The target is an XRE family transcriptional regulator from Streptomyces, possibly a single domain of the protein.

Target sequence: MTNHTEFAAWVEKTAVKAGFDVDIPRSGAIGVLGAEIGTTYSTVVRVLAGERVPAYRFWPAWSEALKVPMESFRLEARKALLGEGRS

The starting binder has 74 residues: MSRKEMMEKAMDAMEKEHERRLEEAKNSPNPRKEMKKLAKMYTKIHKAIAKKYGGGPVAGDDGDDFDDYYRRYQ

Predicted complex (target, then binder):
């Protein structure tokens, strides 16, 4: 079961705002975002699907790619880990 | 203590200790080896915290992303 629908929605919206059109099929943006972060296409797909929260060591790279402060990314990621977007 | 408070305490402890050990690894004689060891260890700890408090799976156990991570942060 996907557990992180609010986190995934936030990541998608934030990525689009940062210039990664991950909501456009076949745009290639998921792969580009993955390369920017230093993670795999599969990992980005799973995060956007709400199946995963990124490993902590990648949080700075995610925040840089998404152009948000690390504190903002940490807050959203921790909320997802607590299950606060699943009720 | 609530489940949220226990999880936040566990995350705070993990993040603090991880950052401390990461700084030591970066300044070690073999930073790549030490950082890889920390990446494996703290991915397991993060997954355990997520499992215990119901957060679900944590990404970052993909086998080849460490080399890209290391190149970024040398």
């Amino acid at each position: 079961m996907t557990n992180h629908t609010e986190f995934a929605a936030w990541v998608e919206k934030t990525a689009v705002k940062a210039g990664f059109d991950v909501d456009i099929p076949r745009s290639g943006a998921i792969g580009v975002l993955g390369a920017e972060i230093g993670t795999t296409y599969s990992t980005v797909v799973r995060v956007l699907a709400g199946e995963r929260v990124p490993a902590y060591r990648f949080w700075p790279a995610w925040s840089e790619a998404l152009k948000v402060p690390m504190e903002s990314f940490r807050l959203e990621a921790r909320k997802a880990l607590l299950g606060e977007g699943r009720s | 203590m609530s489940r949220k408070e226990m999880m936040e305490k566990a995350m705070d402890a993990m993040e603090k200790e991880h950052e401390r050990r990461l700084e030591e690894a970066k300044n070690s004689p073999n930073p790549r080896k030490e950082m890889k060891k920390l990446a494996k260890m703290y991915t397991k700890i993060h997954k355990a915290i997520a499992k215990k408090y119901g957060g679900g799976p944590v990404a970052g156990d993909d086998g080849d992303d460490f080399d890209d991570y290391y190149r970024r942060y040398q």

The site comprises target residues T43, R46, Y56 to W59, R74, R78 and A80 to L82 in helices, and T5, G50 to A55, E84 and R86 in loops. All structures and binding effects are computed rather than measured, and may be mistaken. Each trial is compared with the baseline, the best design up to that point.

## Trial 1: Y69E

In this binder, Y69E is predicted to reduce binding. The replacement trades an aromatic ring in helix 3 for a negative charge. Neither the starting design nor the variant docks in a reliable position, so contacts cannot explain the loss.

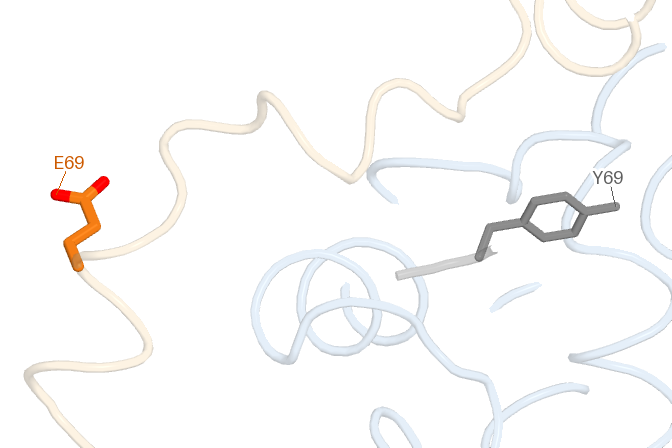
Y69E, with the old binder overlaid on the new pose and no target residue near enough to draw; close-ups show old side chains in gray, new ones in orange and target residues in blue. Here and below, any dashes link polar atoms that lie close in one sampled model; the description keeps to bonds found in a majority of the models.

## Trial 2: K4I, A59D and R72V

With K4I, A59D and R72V installed, the design is expected to be a roughly equivalent binder. Helices 1 and 3 each lose a positive charge and the loop gains a negative one, but the binding mode remains unresolved. The baseline is kept.

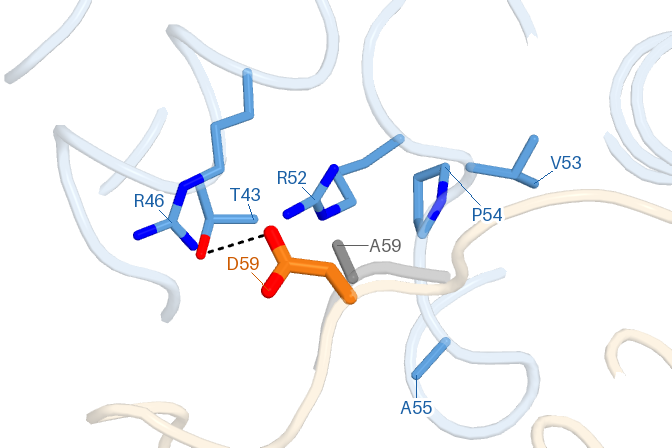
A59D with target T43, R46 and R52 to A55.

## Trial 3: K4A, E15F and V58W

If K4A, E15F and V58W are made, the binder is predicted to bind worse. Helix 1 loses two charged side chains, and aromatic bulk enters both that helix and the loop. Without a dependable pose, the cause cannot be located.

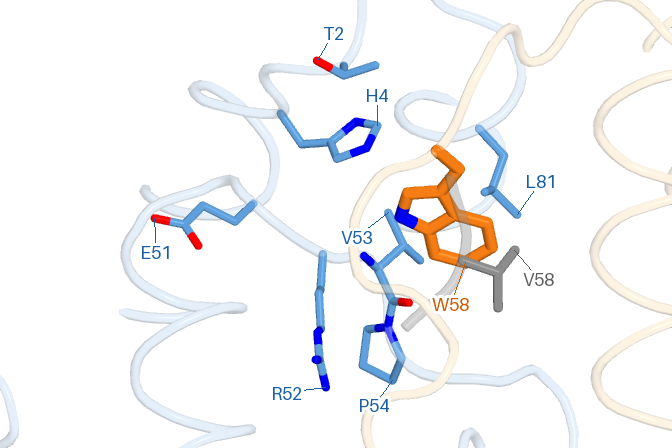
V58W near target H4, E51 to P54 and L81, with the old binder overlaid on the new pose.

## Trial 4: E15Q

The E15Q mutant is expected to bind less avidly than the baseline. Glutamine keeps the size of this helix 1 side chain but drops its charge. The charge may therefore matter, although the docking is too uncertain to identify a partner.

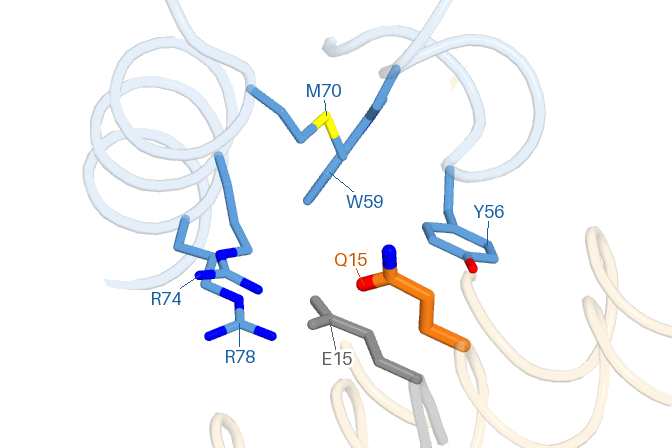
E15Q with target Y56, W59, M70, R74 and R78.

## Trial 5: K4Q, H46Q and R72E

When K4Q, H46Q and R72E enter the binder, predicted affinity falls. The replacements affect all three helices and make the binder more negative. Its placement stays uncertain, and the loss cannot be assigned to any one of them.

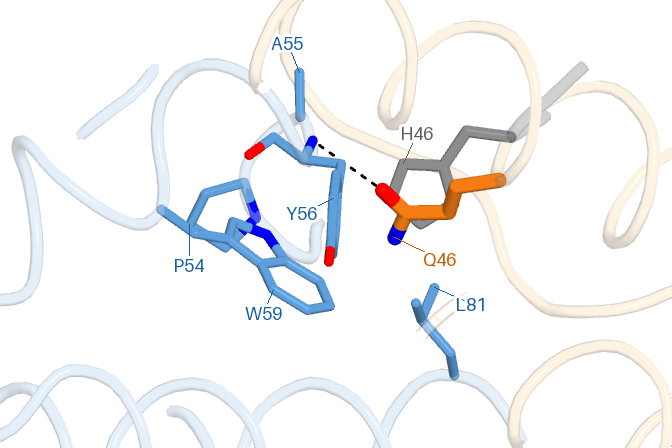
H46Q with target P54, A55, Y56, W59 and L81.

## Trial 6: E15D, Y69F and Y73E

Together, E15D, Y69F and Y73E make the modelled binder hold the target less tightly. The acid at position 15 is shortened, while helix 3 loses a hydroxyl at 69 and swaps a ring for an acid at 73. There are again no reliable contacts to interpret.

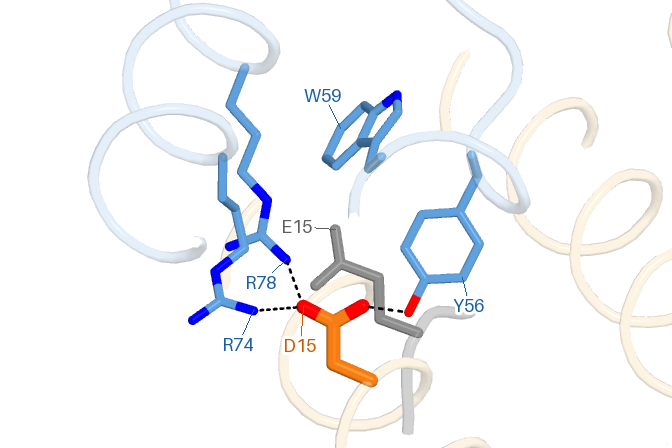
E15D with target Y56, W59, R74 and R78.

## Trial 7: H46Q

In this binder, H46Q alone greatly boosts predicted binding. A well-defined pose emerges, in which Q46 on helix 2 hydrogen-bonds to the backbone of target P54 and Y56 and rests against A55. A flexible amide probably meets this backbone more easily than a histidine ring does.

The same replacement was part of the unfavorable trial 5, suggesting that K4Q, R72E or both cancelled its benefit. H46Q enters the baseline.

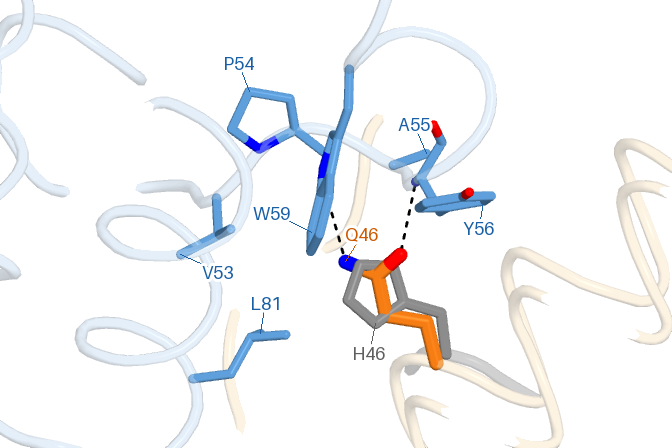
H46Q with target V53 to Y56, W59 and L81.

## Trial 8: M14Y

With M14Y installed, the design is predicted to be an inferior binder. Both side chains lie against target Y56 from helix 1. Binder D12 gains a salt bridge to target R74, but binder A39 loses its backbone hydrogen bond to target R57. The rigid ring may fit beside Y56 less well than pliable methionine.

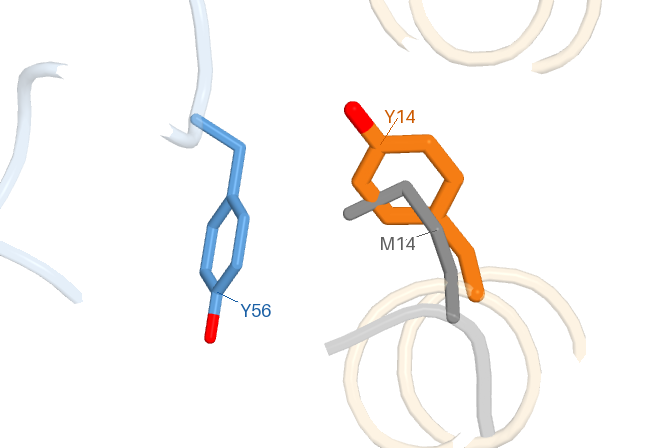
M14Y with target Y56.

## Trial 9: A39G, A50V and G56F

If A39G, A50V and G56F are made, the binder is expected to bind better. Loop residue G56 only grazed target R86, whereas F56 nestles among target T5, G50 to V53, L81 and R86 and forms a backbone hydrogen bond with L81. In helix 2, G39 largely gives up the alanine's hold on target R57, and position 50 still just brushes target L81.

The pose shifts, bringing binder K4, E8 and E15 against target E84, L82 and R74, respectively, while some contacts with target R57 and W59 lapse. Burial of the phenyl ring is the likeliest source of the gain, though the trial does not isolate it. All three replacements are carried forward.

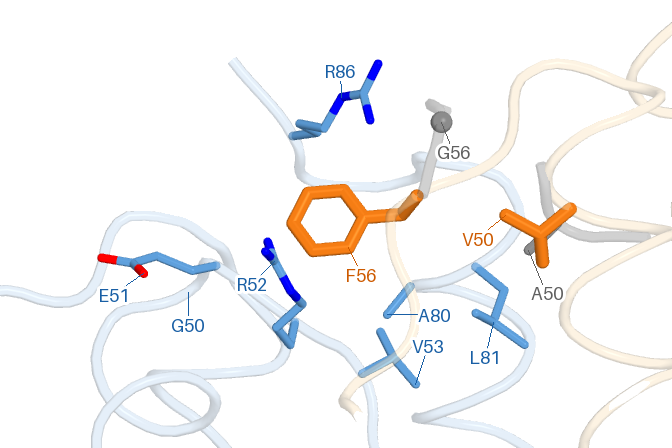
G56F and A50V near target G50 to V53, A80, L81 and R86, with the old binder overlaid on the new pose.

## Trial 10: M11L

The M11L mutant is predicted to bind more avidly than the baseline. Methionine in helix 1 touched target R78 and L81; leucine here retains only R78. However, binder E8 gains a backbone hydrogen bond to R78, and binder D12 a salt bridge to target R74. The more compact leucine may let the helix settle closer to these arginines. M11L is retained.

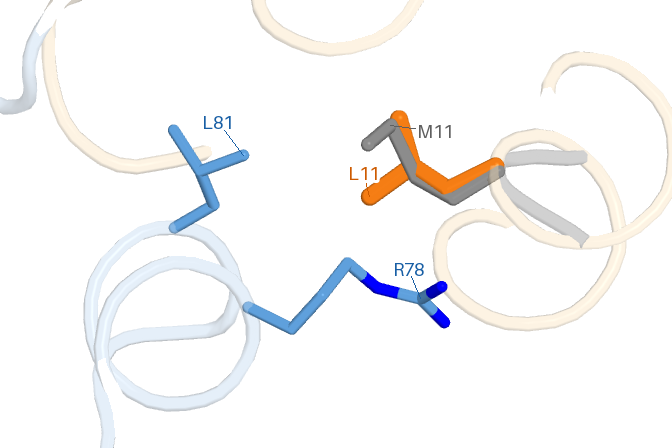
M11L with target R78 and L81.

## Trial 11: R72Q

When R72Q is introduced, predicted affinity holds about steady. The helix 3 arginine lay against target P60 and M70, while glutamine finds no lasting partner, and binder Y73 also leaves P60. These contacts appear to contribute little. The baseline is unchanged.

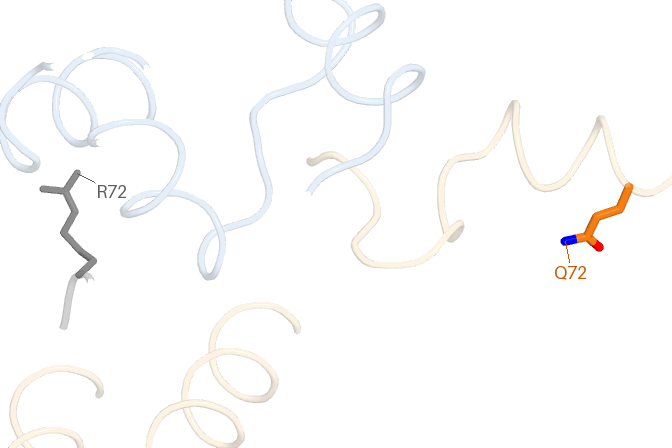
R72Q, with the old binder overlaid on the new pose and no target residue near enough to draw.

## Trial 12: F56L, A59K and R71K

Combined, F56L, A59K and R71K make the modelled binder grip the target far less tightly. L56 keeps the backbone bond to target L81 but trades the ring's extensive packing for contact with target H4. K59 loses the alanine's backbone bond to target V53, and K71 in helix 3 drops the salt bridge to target E64. Binder K4 also separates from target E84.

Leucine probably underfills the pocket, and lysine at 59 may be repelled by the nearby target R52. The individual effects are not separated.

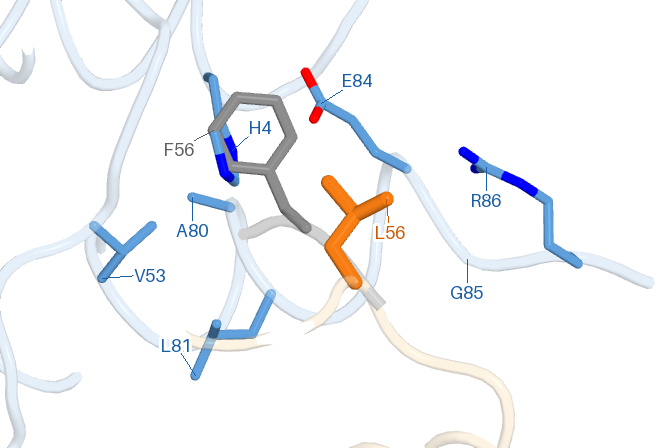
F56L with target H4, V53, A80, L81 and E84 to R86.

## Trial 13: D62L

In this binder, D62L leaves predicted binding essentially unaltered. The loop aspartate's hydrogen bonds to target T39, T40 and T43 give way to glancing contacts with T39, T40, R57 and F58. Binder Y69 takes over from R72 and Y73 at target P60. The lost bonds may be worth little more than bonds to water. The baseline keeps D62.

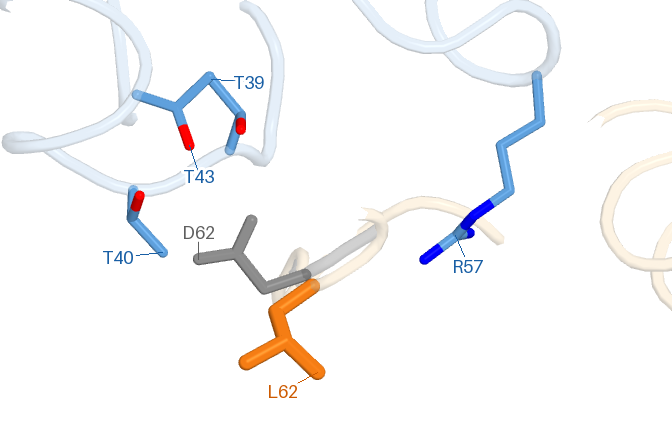
D62L with target T39, T40, T43 and R57.

## Trial 14: V50I

With V50I installed, the design is expected to be a weaker binder. Both side chains contact target L81 from helix 2. However, binder F56 moves from target T5 and G50 toward H4, and binder E8 loses its backbone bond to target R78. The extra carbon may nudge the neighboring ring out of its best position.

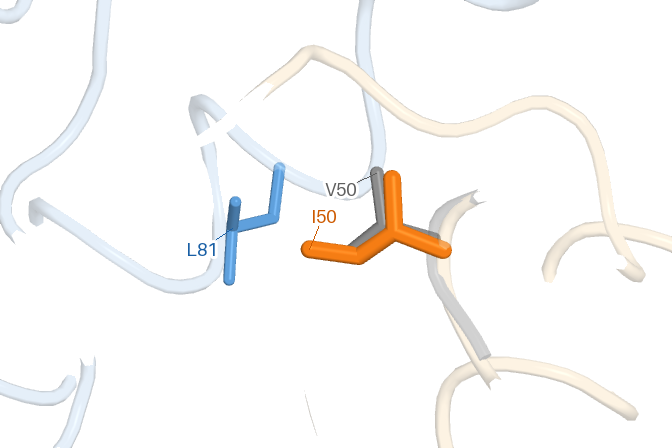
V50I with target L81.

## Trial 15: Y42N, A59D and Y69E

If Y42N, A59D and Y69E are made, the binder is predicted to bind better. D59 keeps the alanine's contact with target R52 and backbone bond to V53, and adds a hydrogen bond to target T43 and a salt bridge to target R46. N42 in helix 2 withdraws from target Y56, which now hydrogen-bonds to binder E19 instead of H18. E69 gives up only faint contacts.

An acid beside two arginines plausibly explains the gain, but is not tested alone. Y69E was unfavorable in trial 1 and A59D belonged to a neutral set in trial 2, both before the pose was established, so context seems to matter. All three join the baseline.

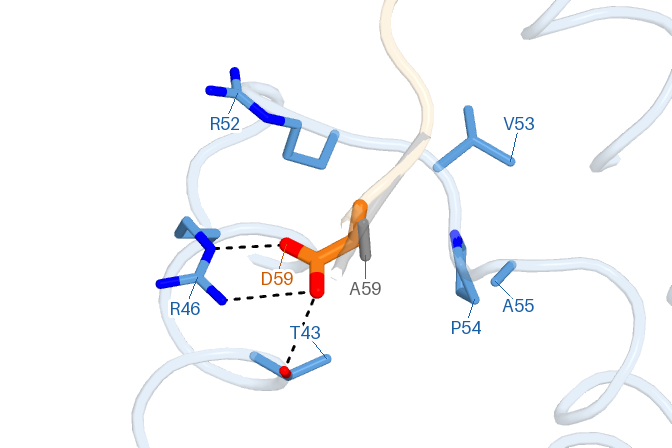
A59D with target T43, R46 and R52 to A55.

## Trial 16: F56L, D59S and Q74F

The mutant carrying F56L, D59S and Q74F is expected to bind far less avidly than the baseline. L56 touches only target V53 and loses the backbone bond to L81. S59 still hydrogen-bonds to target T43 but cannot form the salt bridge to R46. Binder position 74 has no stable partner in either form.

Both sets containing F56L fare very poorly, pointing to a need for the ring, although both also alter position 59.

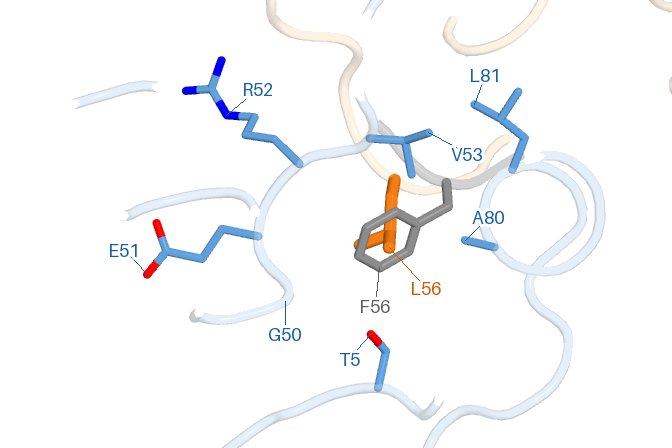
F56L with target T5, G50 to V53, A80 and L81.

## Trial 17: F66M, Y70F and Q74I

When F66M, Y70F and Q74I are introduced, predicted affinity stays about level. Loop position 66 loses its contact with target R57, and binder F56 slips away from target R86. Positions 70 and 74 have no persistent contacts before or after. This end of the binder appears tolerant, and the baseline stands.

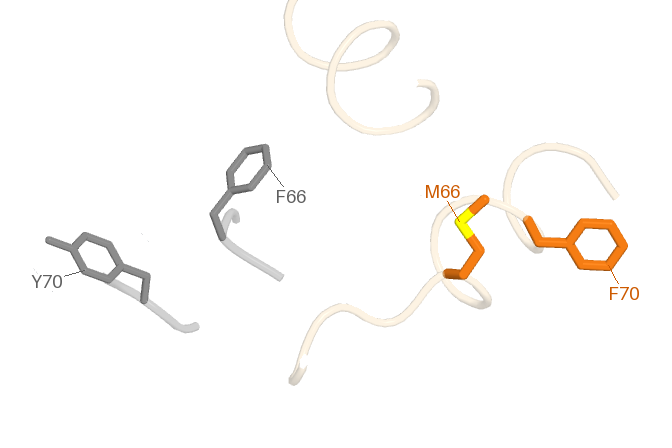
Y70F and F66M, with the old binder overlaid on the new pose and no target residue near enough to draw.

## What the predictions favor

The best design is that of trial 15, which carries M11L, A39G, Y42N, H46Q, A50V, G56F, A59D and Y69E. It has a confidently modelled interface and is predicted to bind far better than the start.

Final sequence: MSRKEMMEKALDAMEKEHERRLEEAKNSPNPRKEMKKLGKMNTKIQKAIVKKYGGFPVDGDDGDDFDDEYRRYQ

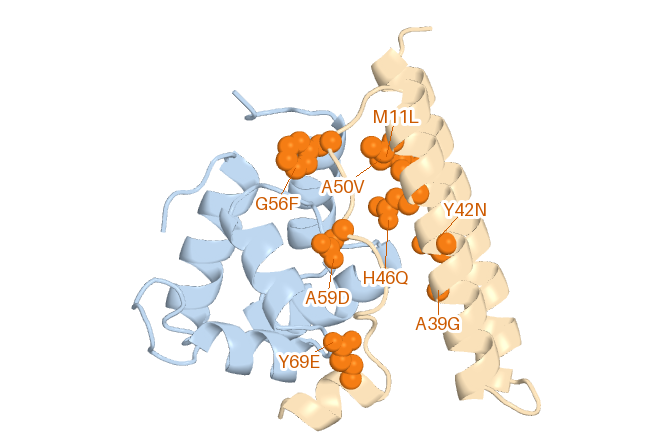
The final complex, with the target in pale blue, the binder in pale orange and side chains that differ from the start as orange spheres.

The predictions favor glutamine at binder position 46, where it hydrogen-bonds to the backbone of target Y56. In the loop, they favor phenylalanine at 56, filling the pocket between target G50 to V53 and L81, and aspartate at 59, facing target T43 and R46. Backbone bonds from this loop to target V53 and L81 complete the anchor.

Along helix 1, the favored design sets nonpolar M7 and L11 against target L81, and M14 against target Y56. Acidic D12 and E15 pair with target R74 and R78, and K4 with target E84. Of the positions tested singly, 11 prefers leucine to methionine and 15 prefers glutamate to glutamine, though the latter comparison lacks a reliable pose.

The predictions discourage extra bulk, namely tyrosine at 14 or isoleucine at 50, and combinations that shrink F56 while placing lysine or serine at 59. Once the pose is established, the replacements tried at 62, 66, 70, 72 and 74 make little difference to predicted binding.